Target, a FeoA-like domain protein from Aeropyrum sp.: MGRYGLTIMPLSVARAGSVNVTIREVKVDDELKFRLYYMGLFPGASIRIIRNDGFSPVIVEVQESLIAISRDTADSILVEVEEMW

Starting antibody Fv: VH: EVQLVESGGDLVKPGGSLKLSCAASGFTFKDSMMSWVRQTPDKRLEWVATIINEGSPIYYPDTVKGRFTISRDNAKNTLYLQMSSLKSEDTAMYYCTRFNLPKGILGPPKVYWGQGTSVTVSS VL: NIMMTQSPSSLAVSAGEKVTMNCKSSQSLLSKYDGENFLAWYQQKPGQSPKLLIYWASDRYSGVPDRFTGSGSGTDFTLTISSVQTEDLAVYYCHQVDSNFQQTFGGGTKLEIK

Computed backbone of the complex, before any changes:
């Protein structure tokens, strides 16, 4: 039986298919921040990581919408993921 | 189907208080940024308040700051607006709104307005 | 705060005519990050709540007919209806949100069909 842990990491390194991904911090300037918030990417929001190949924009699902997030922006978004050991 | 249903509008005297409610269904309420927008009798639209998460962050225009309080109960899927020190210029139809406007990505924007609840502030 | 000015305040046209209405902001709505303008257009038919037509200045909301076109950038924005239909009778509002989450609406343009 696996153990569950909550791990904080940049979105840029979170794996596709990670379980219970929650945004914890959006560390960008205010102009980008409000635009991300209106797309549904704000602290406490649940997301699903669809694609993260390490090179391309990270594709996440938020509220049935797919959002492409640049690598630089993904580096500045902290997510909490549930991982099984 | 998404529904936003406002209630609690009434006739009140200047200086009075009133609490509006908005019952939400058909979407994940806790993951949604919510707002109140009012339409005055001359048909102008005025933003009143926005709440991101339960308790914070919260935003108001100067016209209502200190008099109105937006809040939410995510367990009840309900948005609130507590109004105090009401003035005649607060007379309006009050709408509960949800805005989610993705850009550059597949998937529909999520923009919903309730039917409104009427507030009249009159001697 | 950013002020939004709409013109004209009202107009009347015959069905099939082209309609243009304008929205001007007191400050630029153009983002340095993505080159997009966070500007929306709403349609409010008599007795109804506002409905979104255009977002990000030029993107049509789902189900909005091709005759509705949003254009412009910076401080000057236009909603164009290429061939007005009788069901387009409404008040049209522009709307912006700034980086401090302050929101403002234009005063509206009332469209009537002769």
């Amino acid at each position: 039986m696996g153990r569950y842990g909550l791990t904080i990491m940049p979105l840029s390194v979170a794996r596709a298919g990670s379980v219970n991904v929650t945004i914890r911090e959006v560390k960008v300037d205010d102009e980008l921040k409000f635009r991300l918030y209106y797309m549904g990417l704000f602290p406490g929001a649940s997301i699903r990581i669809i694609r993260n190949d390490g090179f391309s924009p990270v594709i996440v699902e938020v509220q049935e919408s797919l959002i492409a997030i640049s690598r630089d922006t993904a580096d500045s978004i902290l997510v909490e993921v549930e991982e099984m050991w | 189907e998404v529904q936003l249903v406002e209630s609690g509008g009434d006739l009140v005297k200047p200086g009075g208080s009133l609490k509006l409610s908005c019952a939400a269904s058909g979407f994940t309420f806790k993951d949604s940024m919510m707002s109140w927008v009012r339409q005055t009798p001359d048909k102008r639209l005025e933003w009143v308040a926005t709440i991101i998460n339960e308790g914070s962050p919260i935003y108001y225009p100067d016209t209502v700051k200190g008099r109105f309080t937006i809040s939410r109960d995510n367990a009840k899927n309900t948005l609130y607006l507590q109004m105090s020190s009401l003035k005649s210029e607060d007379t309006a139809m009050y709408y509960c709104t949800r805005f989610n406007l993705p850009k550059g990505i597949l998937g529909p924007p999520k923009v919903y307005w309730g039917q409104g609840t009427s507030v009249t502030v009159s001697s | 705060n950013i002020m939004m000015t709409q013109s004209p305040s009202s107009l009347a046209v015959s069905a099939g005519e082209k309609v243009t209405m304008n929205c001007k902001s007191s400050q630029s709505l153009l983002s340095k990050y993505d080159g997009e303008n966070f500007l929306a257009w709403y349609q409010q038919k008599p007795g109804q709540s506002p409905k979104l037509l255009i977002y990000w200045a030029s993107d049509r909301y789902s189900g909005v007919p091709d005759r509705f076109t949003g254009s412009g950038s910076g401080t000057d924005f236009t909603l164009t209806i290429s061939s007005v239909q009788t069901e387009d009778l409404a008040v049209y509002y522009c709307h912006q949100v700034d980086s401090n989450f302050q929101q403002t609406f234009g005063g509206g343009t009332k469209l009537e069909i002769k």

The target site spans a helical stretch, D30 to M39, strand residues including S65 to A68, and loop residues such as Q63 and E64. The light chain mainly faces the helix, while heavy-chain CDR-H3 reaches both helix and strand. Numbering is sequential along each chain. All structures and binding changes here come from prediction, not from experiment.

## Round 1

Q: What do heavy-chain G55E and L106R do together?

A: They are expected to help and enter the template, the best design so far. In CDR-H3, R106 keeps the backbone hydrogen bond to target L66 and adds packing against it. E55 in CDR-H2, like the glycine, makes no lasting contact. Hydrogen bonds to target S46 are lost, and neither substitution can be credited alone.

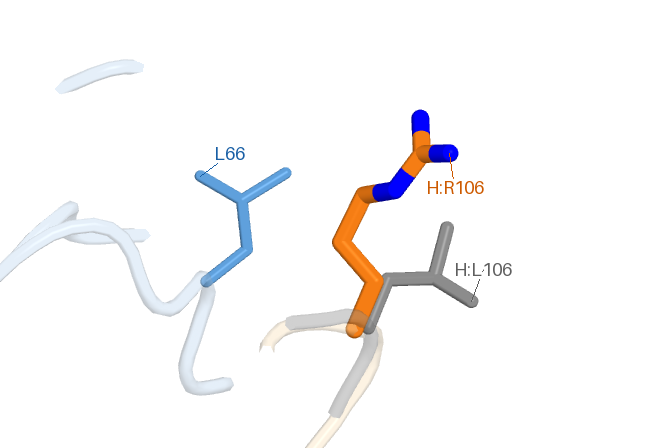
Heavy-chain L106R beside target L66, with the old side chain gray, the new one orange and the target blue. Each close-up shows one of several predicted models, with close polar atoms joined by dashes; the text counts only contacts that most of the models share.

## Round 2

Q: How do heavy-chain P108K and light-chain N100S fare?

A: The pair is predicted to bind better, and both are kept. Proline only grazed target S65. Lysine forms a backbone hydrogen bond to it, and packs and forms a salt bridge with target E64. The CDR-L3 substitution gives up a faint contact with target D30, so position 108 is the likelier contributor.

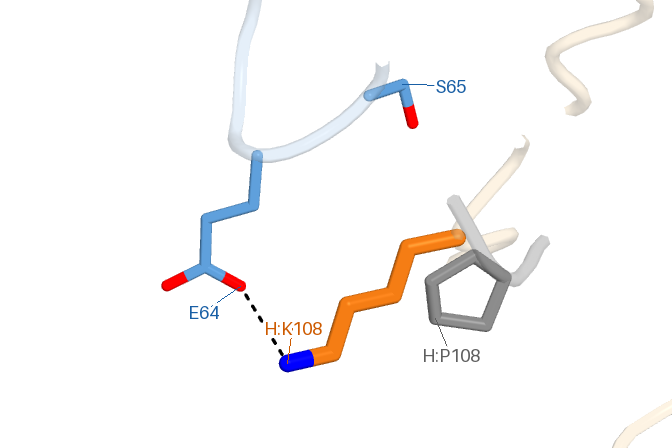
Heavy-chain P108K with target E64 and S65.

## Round 3

Q: What follows from heavy-chain I52L with light-chain F101P?

A: This is expected to hurt, so the template stands. Leucine in CDR-H2 packs on target Y37 and F42 as isoleucine did. In CDR-L3, phenylalanine lay against target F34, Y37 and Y38, but proline reaches only F34. Lost aromatic packing may be responsible, though two CDR-L1 bonds to target R35 also disappear.

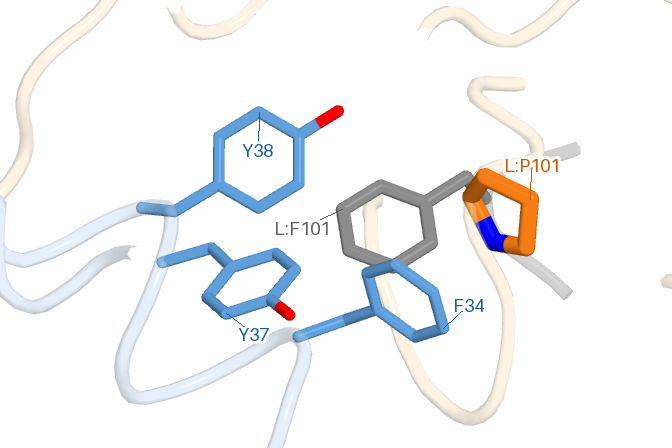
Light-chain F101P with target F34, Y37 and Y38.

## Round 4

Q: What does light-chain L29F do?

A: It is predicted to bind worse and is dropped. This CDR-L1 position keeps its backbone hydrogen bond to target R35, and light-chain K32 gains a salt bridge to target D29. The contacts do not explain the decline.

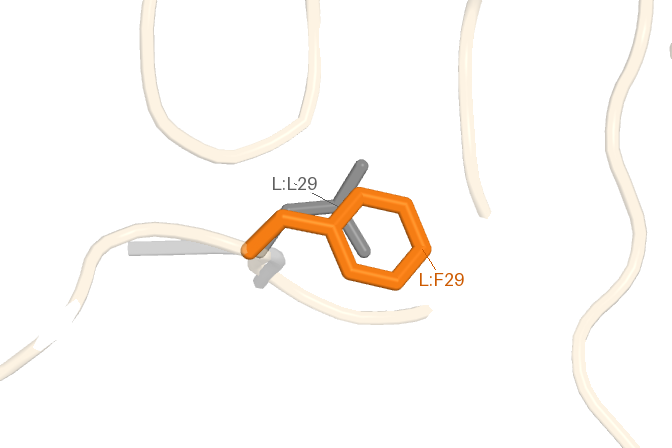
Light-chain L29F, with no target residue near enough to show.

## Round 5

Q: How does heavy-chain K108Y compare with the template?

A: Predicted binding is about the same, and lysine stays. Tyrosine loses the salt bridge to target E64 but retains the packing there and the backbone hydrogen bond to target S65. The charge therefore seems dispensable.

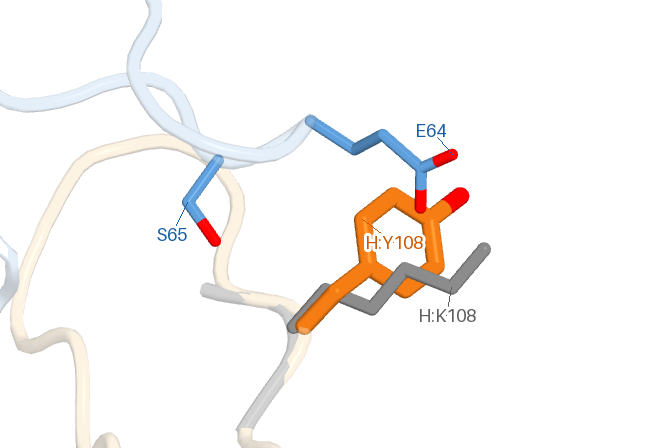
Heavy-chain K108Y with target E64 and S65.

## Round 6

Q: What happens with heavy-chain N100F?

A: It is expected to help and joins the template. Asparagine in CDR-H3 hydrogen-bonded to the backbone of target Y38 and M39. Phenylalanine instead packs against target M39, G40, V62, Q63 and S65. Filling this space between helix and strand apparently outweighs the lost bonds and some lost CDR-L3 packing.

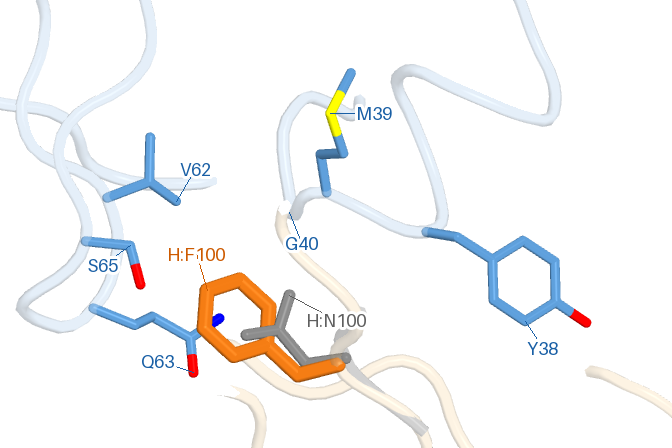
Heavy-chain N100F among target Y38, M39, G40, V62, Q63 and S65.

## Round 7

Q: What comes of heavy-chain D31R plus I105L?

A: Little change is predicted, and neither is kept. R31 in CDR-H1 preserves the backbone hydrogen bond to target Q63 and adds packing on target S46. L105 in CDR-H3 repeats isoleucine's packing on target I59, L66 and A68 and its backbone bond to L66. Either aliphatic shape seems to suit this nonpolar patch.

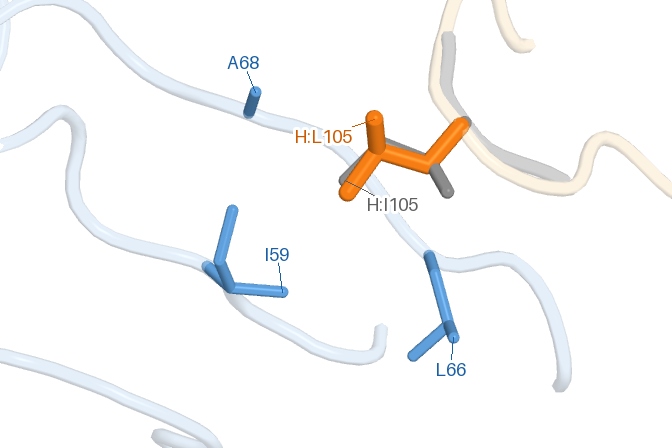
Heavy-chain I105L with target I59, L66 and A68.

## Round 8

Q: How do heavy-chain F100Y and K103P perform together?

A: The design is predicted to bind worse, so both are discarded. Tyrosine trades packing on target V62 for hydrogen bonds to the V62 backbone and target S65. Proline packs on target M39, which lysine only brushed. However, heavy-chain I105 loses its hold on target I59 and L66, suggesting that one or both substitutions displace CDR-H3.

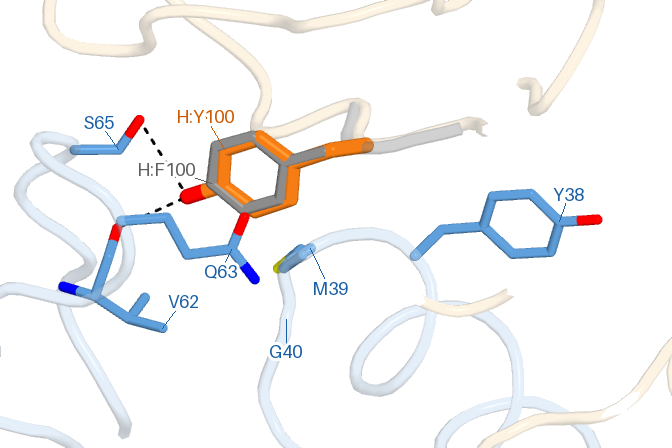
Heavy-chain F100Y among target Y38, M39, G40, V62, Q63 and S65.

## Round 9

Q: What is the effect of heavy-chain D31N?

A: It is expected to be neutral, and aspartate stays. The hydrogen bond to target Q63 uses this residue's backbone, which may be why aspartate, asparagine and arginine all appear tolerated.

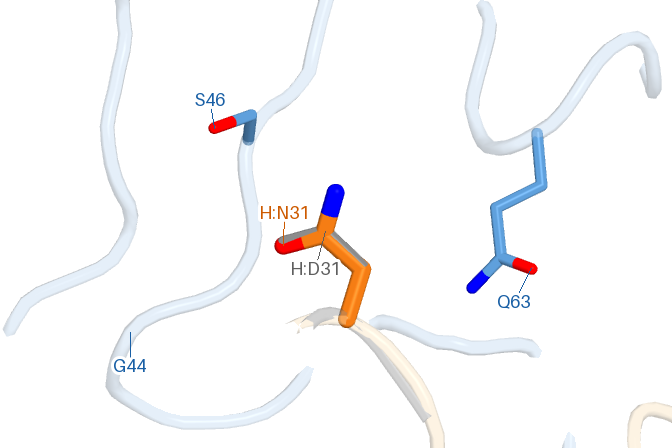
Heavy-chain D31N near target G44, S46 and Q63.

## Round 10

Q: What about light-chain K32S?

A: Predicted binding hardly moves, and the template is unchanged. Lysine and serine both merely skim target E31, so this CDR-L1 charge seems to contribute little.

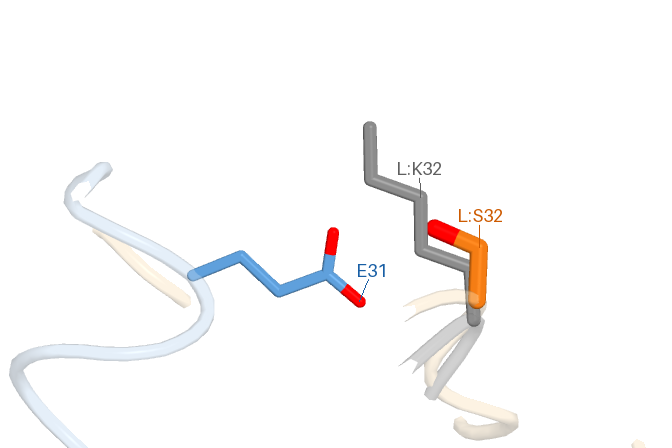
Light-chain K32S near target E31.

## Round 11

Q: What do light-chain L29Y and F38M do?

A: Together they are expected to hurt and are set aside. Both sit in CDR-L1, where Y29 keeps the backbone bond to target R35 and M38 still packs on target F34 and Y38. These contacts reveal no cause. Methionine may pack less well than a ring, but an aromatic at light-chain 29 was already unfavorable alone.

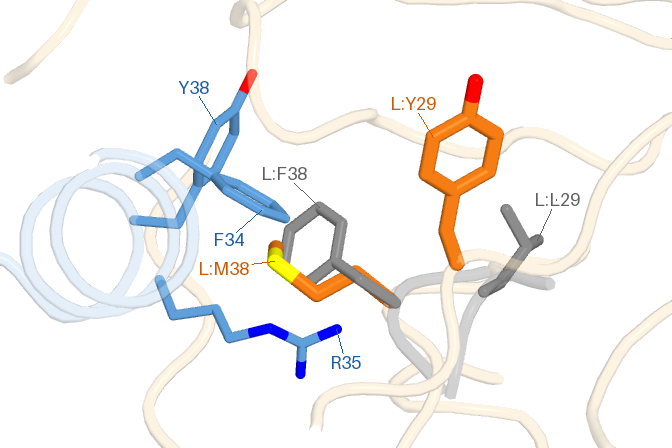
Light-chain F38M and L29Y with target F34, R35 and Y38.

## Round 12

Q: How does heavy-chain G104M fare?

A: The variant is predicted to bind worse, and glycine remains. Glycine grazed target L66, and methionine merely grazes L66 and I67. The contacts leave the loss unexplained, though CDR-H3 may need glycine's backbone freedom here.

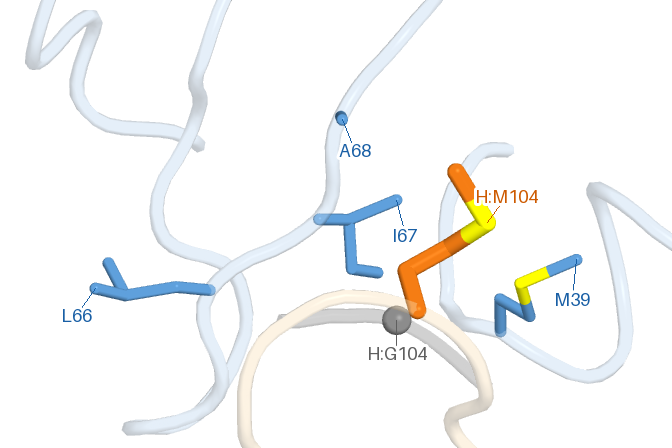
Heavy-chain G104M near target M39, L66, I67 and A68.

## Round 13

Q: What results from heavy-chain L101S with light-chain F101E?

A: This combination is expected to hurt and is not kept. Serine in CDR-H3 preserves the backbone hydrogen bond to target Y38. Glutamate packs on target F34 and Y38 and hydrogen-bonds to Y38, but loses phenylalanine's contacts with target K33 and Y37. Light-chain F38 and V97 also leave target F34. As in round 3, thinner aromatic packing is plausible but not isolated.

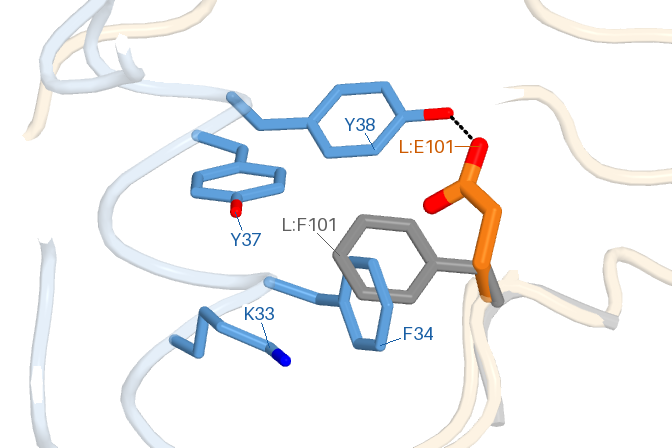
Light-chain F101E with target K33, F34, Y37 and Y38.

## Round 14

Q: What happens with heavy-chain K110H and light-chain D98I?

A: The pair is predicted to bind far worse, and the template stays. Lysine in CDR-H3 hydrogen-bonded to the target Q63 backbone and formed a salt bridge with target E64. Histidine, shorter and mostly uncharged, does neither. Position 98 in CDR-L3 is only lightly in contact either way, yet light-chain F38 and V97 lose target F34, so both substitutions could matter.

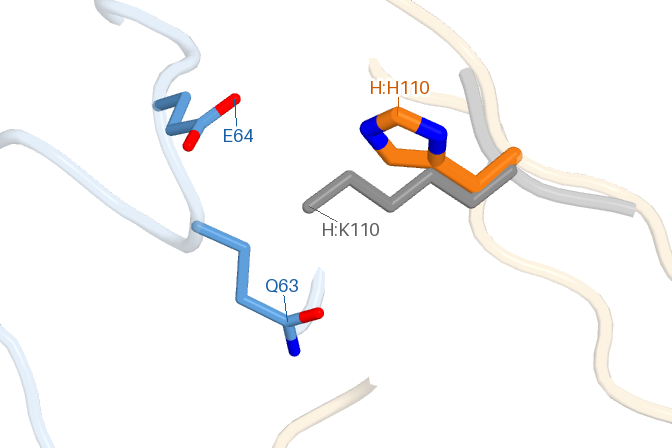
Heavy-chain K110H with target Q63 and E64.

## Round 15

Q: What does light-chain Y33R do?

A: No real change is expected, so tyrosine stays. In CDR-L1, it hydrogen-bonds to target D29 and packs on target D29, E31 and L32. Arginine forms a salt bridge with D29 and packs only on L32, apparently an even trade.

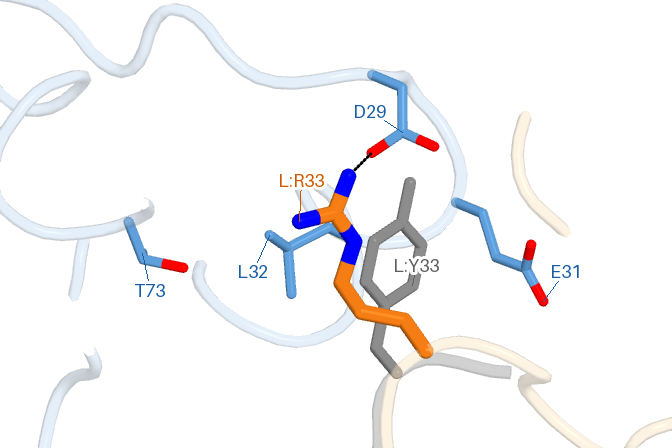
Light-chain Y33R near target D29, E31, L32 and T73.

## The resulting design

The best design carries heavy-chain G55E, N100F, L106R and P108K with light-chain N100S. It is predicted to bind far better than the start, with a confidently modelled interface.

Final sequence: VH: EVQLVESGGDLVKPGGSLKLSCAASGFTFKDSMMSWVRQTPDKRLEWVATIINEESPIYYPDTVKGRFTISRDNAKNTLYLQMSSLKSEDTAMYYCTRFFLPKGIRGKPKVYWGQGTSVTVSS VL: NIMMTQSPSSLAVSAGEKVTMNCKSSQSLLSKYDGENFLAWYQQKPGQSPKLLIYWASDRYSGVPDRFTGSGSGTDFTLTISSVQTEDLAVYYCHQVDSSFQQTFGGGTKLEIK

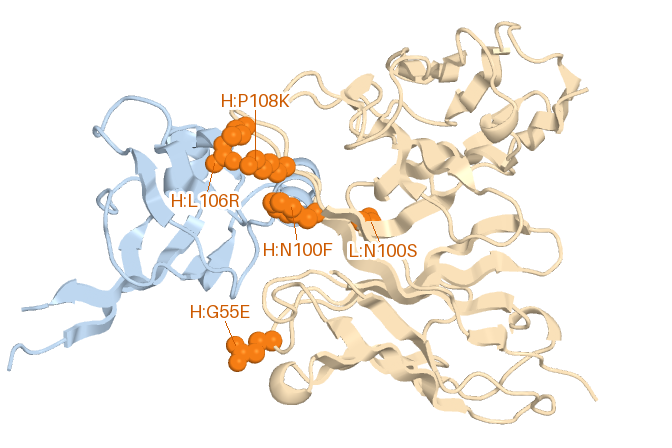
The whole final complex, with the target pale blue, the binder pale orange and the changed side chains as orange spheres.

## What this target wants

On the helix, the predictions favor aromatic and nonpolar packing around target F34, Y37 and Y38, notably from light-chain F38 and F101. Light-chain D34 and W56 meet target R35 with an opposite charge and a broad ring.

Between helix and strand, they favor phenylalanine at heavy-chain 100, the only gain traced to a single substitution. Along the strand, they favor isoleucine or leucine at heavy-chain 105, backbone bonds to target S65 and L66, and probably heavy-chain K110 facing target E64. Heavy-chain 108 accepts lysine or tyrosine, and heavy-chain 31 and light-chain 32 and 33 tolerate the changes tried.

The predictions argue against aromatics at light-chain 29 and methionine at heavy-chain 104. On the weaker evidence of paired substitutions, they also discourage replacing light-chain F101 or heavy-chain K110, or combining heavy-chain F100Y with K103P.